Changes to a minibinder against a YhcH/YjgK/YiaL family protein

The target was a YhcH/YjgK/YiaL family protein from a Clostridiales bacterium.

Target sequence: MIKDKVTYSALYEGVNPGFPAAFAFLKEALSEKKEIGRYELGGGVFALVQSYDTKPEEACKIEAHKKYIDIQCVLKGKELFGVADLSTQTLYEDKFEEKDVAFYHGAVDLLTLTDGDFIVVFPEDAHRPQQGDGSHVEKVVVKVPVL

Starting binder: QPIYRAVIAFDKNDPNKFKAYVLHLNEAIEEFLKELEEKFGLKRKYDEETDEGEPFGPGRASKEEILKVVEKFSDKIKSVKVKENSIVVTFKQ

Modelled complex:
Amino acid sequence: MIKDKVTYSALYEGVNPGFPAAFAFLKEALSEKKEIGRYELGGGVFALVQSYDTKPEEACKIEAHKKYIDIQCVLKGKELFGVADLSTQTLYEDKFEEKDVAFYHGAVDLLTLTDGDFIVVFPEDAHRPQQGDGSHVEKVVVKVPVL
Amino acid sequence: QPIYRAVIAFDKNDPNKFKAYVLHLNEAIEEFLKELEEKFGLKRKYDEETDEGEPFGPGRASKEEILKVVEKFSDKIKSVKVKENSIVVTFKQ
Repeated sequence: MIKDKVTYSALYEGVNPGFPAAFAFLKEALSEKKEIGRYELGGGVFALVQSYDTKPEEACKIEAHKKYIDIQCVLKGKELFGVADLSTQTLYEDKFEEKDVAFYHGAVDLLTLTDGDFIVVFPEDAHRPQQGDGSHVEKVVVKVPVL
Repeated sequence: QPIYRAVIAFDKNDPNKFKAYVLHLNEAIEEFLKELEEKFGLKRKYDEETDEGEPFGPGRASKEEILKVVEKFSDKIKSVKVKENSIVVTFKQ
């Protein structure tokens, strides 16, 4: 996984052909308000602009994806974001075919995401998003195809 | 096995205003949510796509009132954890 500020995203554009478009969208979303919804960025890359109230730890699920890399960025607010190596997790629900997601039990390390922080999670990274104290978050999730 | 859990989260600024989060639905949790709707006005805005994290609510009740309802379901409950601003109810399979 990669965690950094969008201001340093140029360091990571070589990781995948879809990353330049993903980070260009994140910079745009940080500088001007985007409406909630789905945005097609080309090459099978798409962004989900979301807003929600953060929730207690016990209401959060540990998940992973196979077909897409997630680039998640907080536009405004604070979210606690759990991460772990997928090899340390125990699968309990497999929805990869229908939804490109599966759910796991395990321990995670908590990271803090605030305005302009992004995290990249690859298929080998389990993640548990949306944790907090009930405060409001504006977020982008960019889905980048795995090659 | 999935964890069958309802998390009752109270608003920091209005201690009797709550939302309910559900990790996985089963019959016991559906009955529990129905009781919260009937007694405390919990709004059931549930969509199949949203059983993955969208809250039910809001509703209005104190912790004590929620715990009385939890007690009625005690034969279906594995554990109850009471926190400062939440009640975590884990149900039996």

All structures and binding changes here were predicted by computation, and none was measured.

The R5→Y variant was predicted to bind far worse than the starting design. On the binder's first strand, R5 had lain against target E58 and hydrogen-bonded to its backbone. With tyrosine, no reliable complex emerged. A rigid, neutral ring is presumably a poor substitute for a flexible, positive donor beside this glutamate.

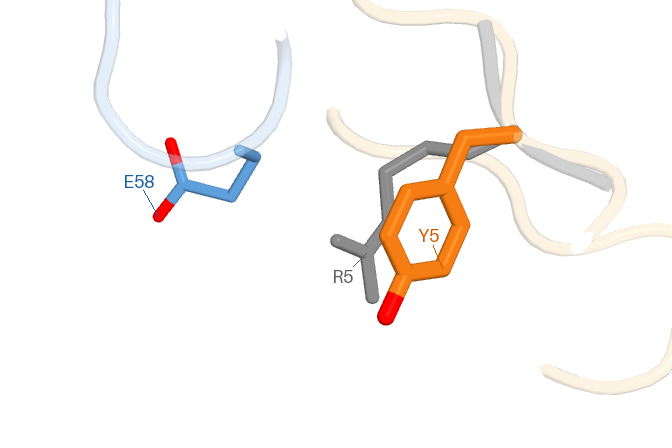
R5→Y beside target E58, with the old side chain gray, the new one orange and the target blue. The close-ups each come from a single predicted structure, whose polar contacts are dashed; the description keeps to bonds found in a majority of the models.

The computed outcome of I3→P was a gain in binding. In the binder's N-terminal loop, isoleucine had touched only target H105, whereas proline lay against both H105 and Y92. Proline stacks well on aromatic rings and may also have stiffened the loop. Although binder K81 lost its salt bridge to target E58, this design became the current lead.

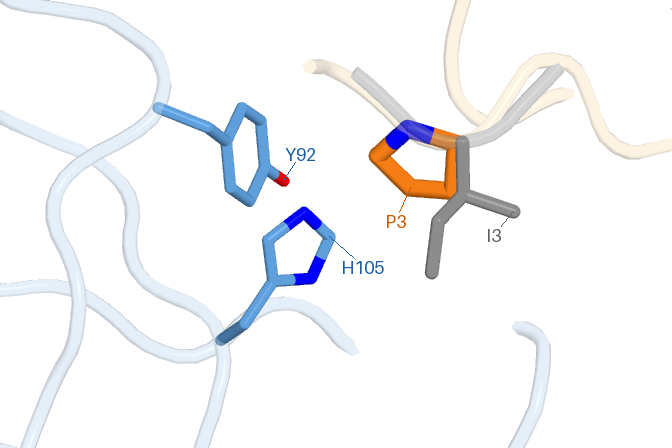
I3→P with target Y92 and H105.

With K19→F, the binder's modelled hold loosened. The lysine, on the second strand, had paired with target D53, and phenylalanine found no lasting contact. Losing that charge pair was the likely cost, and K19 stayed.

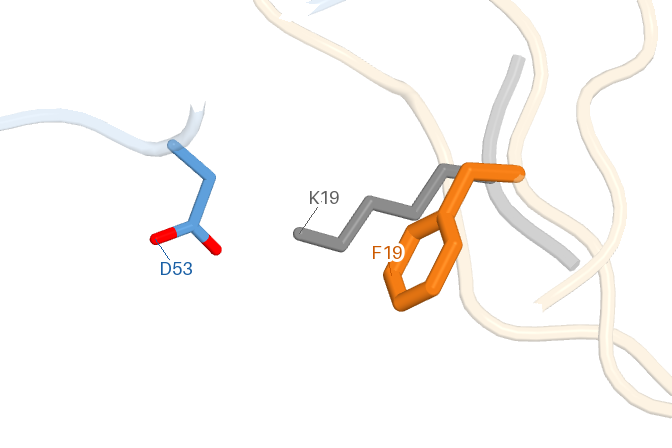
K19→F beside target D53.

The P2→L + K12→A + D51→N + E52→L variant was expected to bind far less tightly than the current lead, and it could not be placed with confidence. Among these loop residues, P2 had rested on target Y92, K12 had bridged to target D133, and D51 had grazed target K99. Removing E52 from near target E63 might have eased repulsion, but any benefit was swamped, and no single change could be blamed.

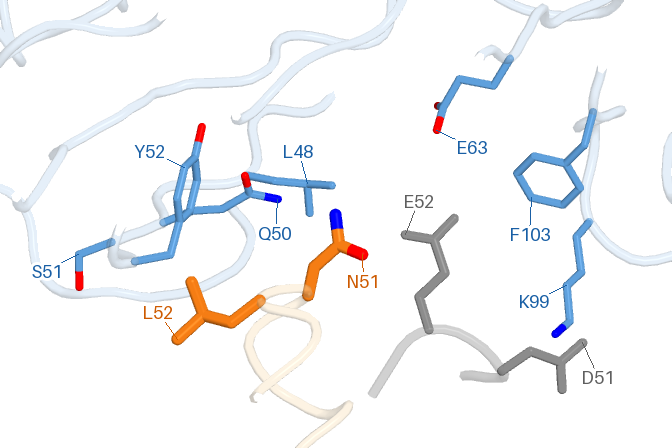
E52→L and D51→N laid onto the earlier design's pose, near target residues including E63, K99 and F103.

Under P3→E + H24→D + L25→E + E52→D, predicted binding was worse. E3 hydrogen-bonded to target H105 but gave up target Y92, as did binder P2. H24 had touched Y92 and hydrogen-bonded to target E93, while its replacement put a negative charge near that glutamate. D24 and D52 both formed salt bridges with target K61, and position 25 made no steady contact either way. The new bridges apparently could not offset the lost packing and added repulsion.

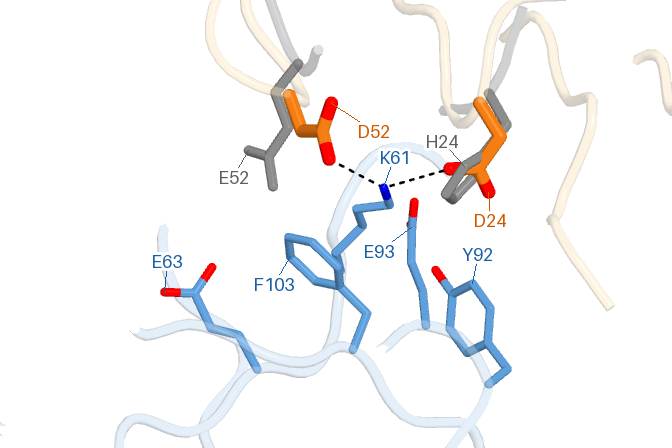
H24→D and E52→D among target K61, E63, Y92, E93 and F103.

The V7→W variant bound far worse in the prediction, with no dependable binding mode. On the first strand, V7 had nestled against target P56, E58 and A59. That spot probably had no room for an indole.

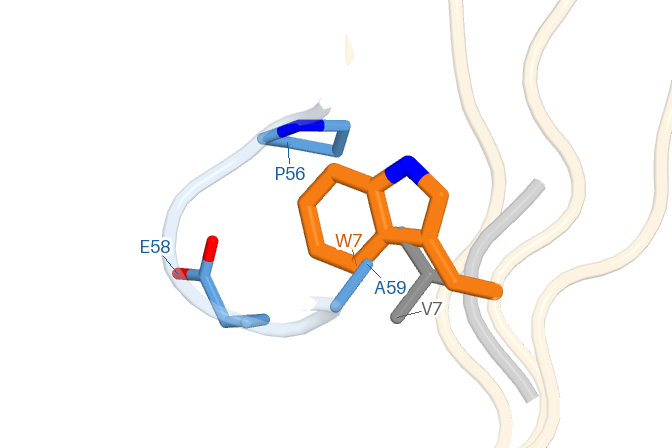
V7→W with target P56, E58 and A59.

The predicted result of V7→I + K12→Y + E49→H + K83→I was a large loss of binding, again without a trustworthy complex. The design enlarged the valine and removed two lysines, K12 opposite target D133 and K83, on the fourth strand, opposite target E58. Loop residue E49 had made no stable contact. Crowding or the missing salt bridges could explain the loss, so isoleucine itself was not ruled out at position 7.

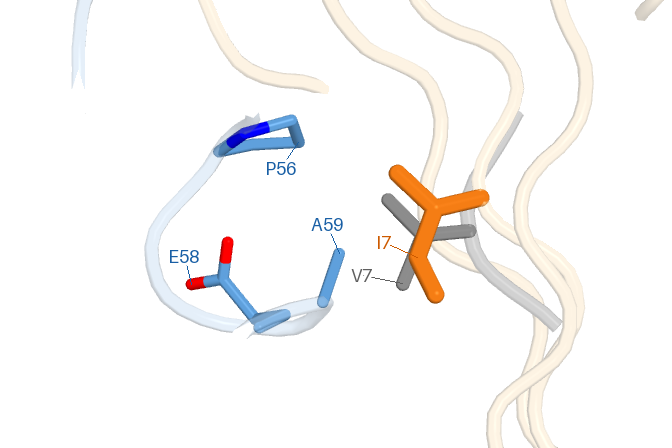
V7→I with target P56, E58 and A59.

With K81→R, the computed hold was essentially unchanged. On the fourth strand, lysine had only brushed target E58, and the longer arginine formed a salt bridge with it. Binder R5 and K83 already engaged that glutamate, so another partner may have added little. The lysine was kept.

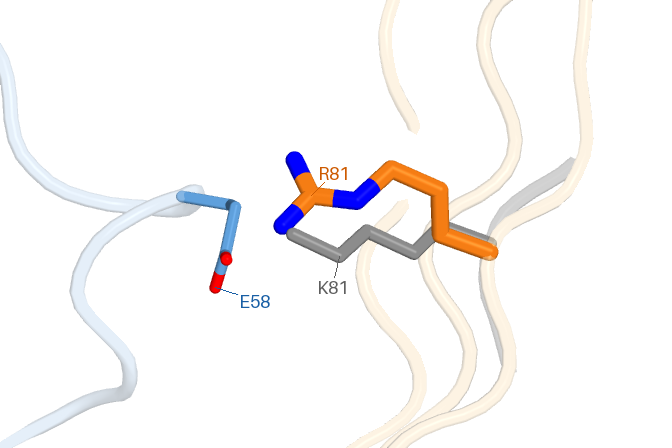
K81→R beside target E58.

Taken alone, H24→Y was predicted to bind more tightly than the current lead. In this loop, histidine had touched target Y92 and hydrogen-bonded to E93. Tyrosine packed against target K61, Y92 and E93 and hydrogen-bonded to the latter two, so its larger ring and hydroxyl seemed well suited to this partly aromatic, partly charged patch. Binder K12 also settled against target D133, and K81 regained its bridge to target E58. The change was carried forward.

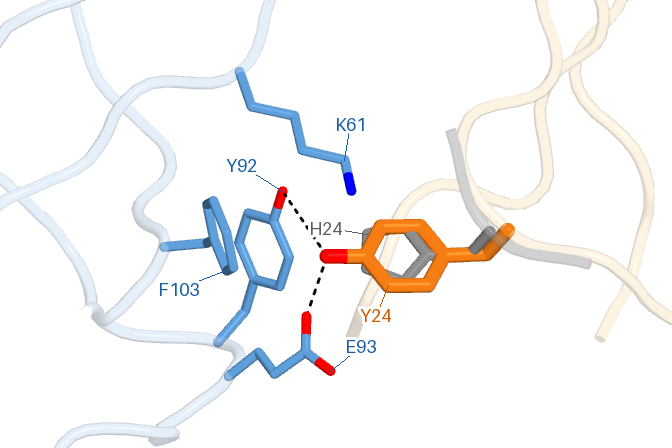
H24→Y among target K61, Y92, E93 and F103.

Under P2→K + T50→E + G53→P + Q93→N, modelled binding was better. K2 kept the contact with target Y92 and added packing and a salt bridge with target E93, a natural use of lysine's greasy stem and charged tip. The other three new loop residues had no steady contacts, and G53 had only skimmed target K55. However, nearby binder D51 gained a salt bridge to target K99, perhaps because its loop was reshaped. The credit could not be divided, and all four changes entered the current lead.

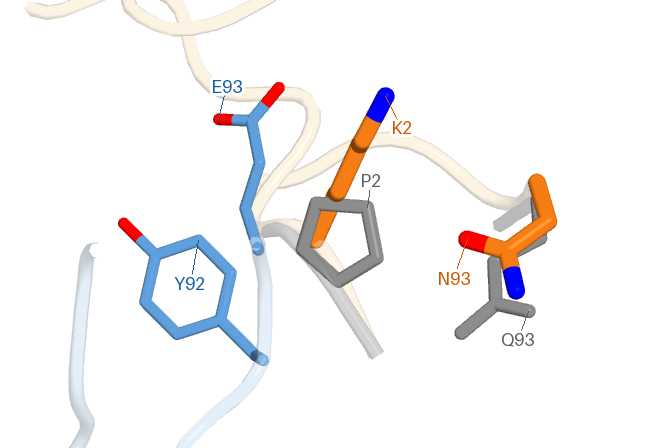
P2→K and Q93→N, with target Y92 and E93.

The S79→D variant was predicted to bind about equally well. Neither side chain at this fourth-strand position held on to the target. Elsewhere, binder E52 gained a hydrogen bond to target Q130 while K81 lost its bridge to target E58, and the change was not kept.

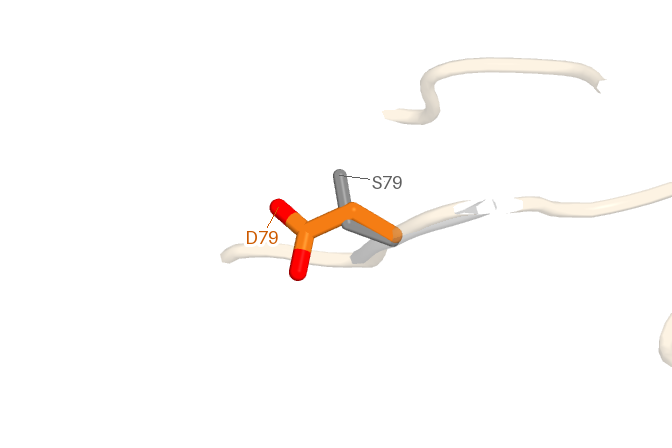
S79→D, with no target residue close enough to draw.

The computed outcome of R44→K was no real change in binding. One positive residue replaced another in a loop position that did not engage the target, and R44 remained.

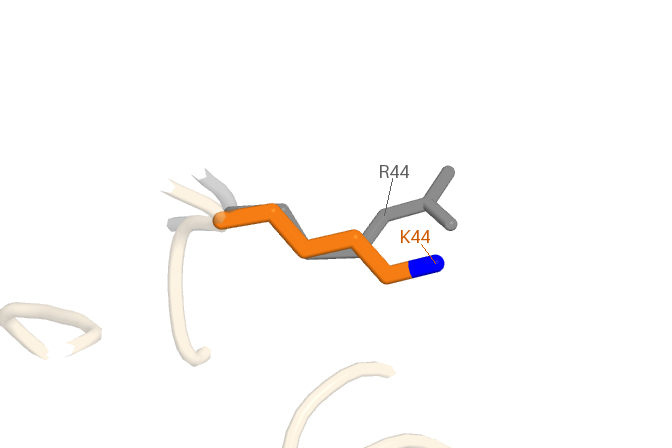
R44→K, with no target residue nearby.

With P58→S, the predicted hold also stayed about the same. This third-strand position lay off the interface with either residue, and the proline was retained.

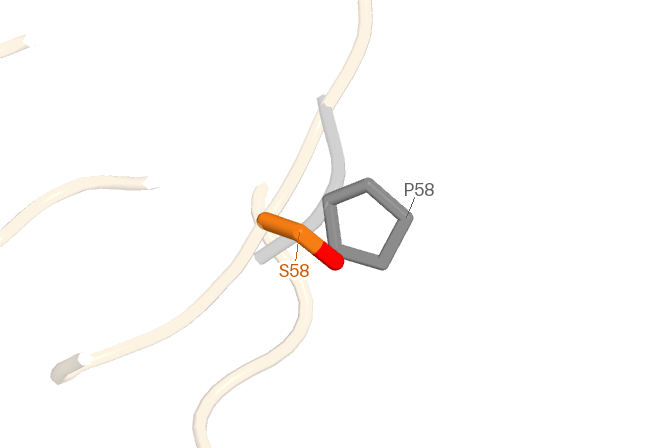
P58→S, with no target residue in range.

On its own, P3→A was expected to bind less tightly than the current lead. Alanine lost both of proline's contacts, with target Y92 and H105, presumably because a methyl group could not span the two rings. Proline stayed.

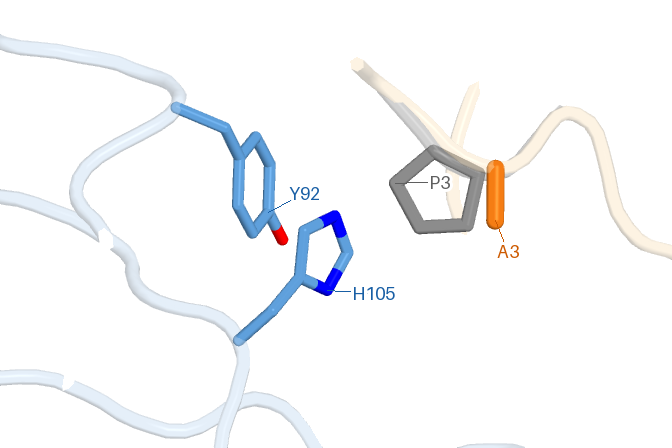
P3→A with target Y92 and H105.

Under R5→N + Y24→D + I29→L + K83→D, predicted binding was far worse, and no convincing complex formed. R5 and K83 had both held target E58, and Y24 had covered target K61, Y92 and E93, whereas I29, in the first helix, had made no steady contact. Stripping those side chains while placing aspartates where two target glutamates had been bound was a plausible cause, though the individual costs were unknown.

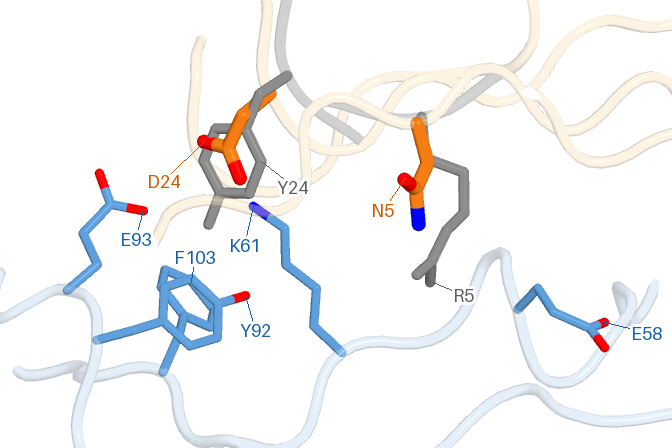
Y24→D and R5→N, with target E58, K61, Y92, E93 and F103.

The A20→V variant bound about equally in the prediction. Neither residue at this second-strand position engaged the target. The hydrogen bond from binder E52 to target Q130 appeared here too, without evident benefit, and alanine was kept.

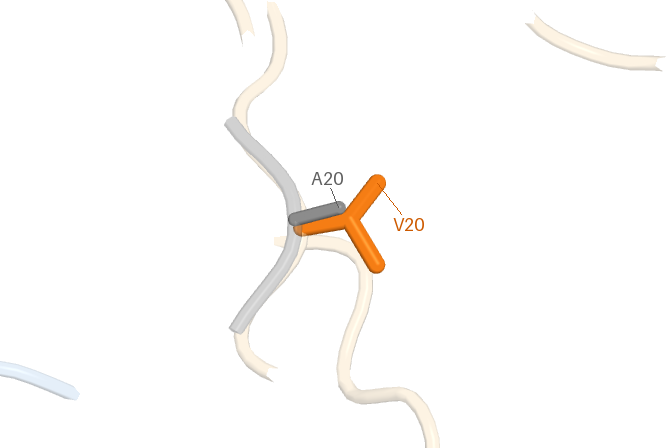
A20→V, with no target residue close enough to draw.

The best design overall carried P2→K + I3→P + H24→Y + T50→E + G53→P + Q93→N. It had a confidently modelled interface and was predicted to bind far better than the starting design.

Final binder: QKPYRAVIAFDKNDPNKFKAYVLYLNEAIEEFLKELEEKFGLKRKYDEEEDEPEPFGPGRASKEEILKVVEKFSDKIKSVKVKENSIVVTFKN

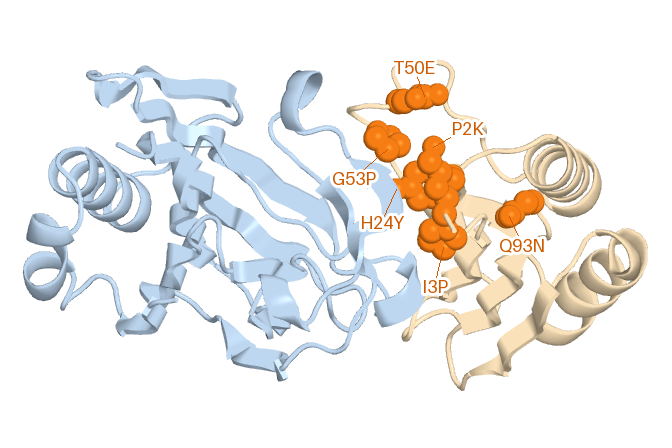
The final complex, with the target pale blue, the binder pale orange and side chains that differ from the start as orange spheres.

For this target, the predictions favor a compact hydrophobic residue, valine, at binder position 7 against target P56, E58 and A59. Binder A9, Y21, L23 and V88 also packed along the target's K55 to K61 stretch, but were never varied. Around target Y92, E93 and H105, the predictions favor rings, with proline at binder position 3 and tyrosine at 24, and probably lysine at 2.

They also favor long, positive side chains facing the target's acidic residues: binder R5 and K83 at E58, K19 at D53 and K12 at D133, with binder D51 meeting target K99 in the opposite sense. The case for K12, K83 and D51 rests only on their contacts and on combined changes. The things to avoid are large aromatics at binder positions 5, 7 and 19, trimming position 3 to alanine, and probably acidic residues facing target E58 or E93. Strengthening the charge pair at binder position 81, or making lone changes off the interface, offered no predicted gain.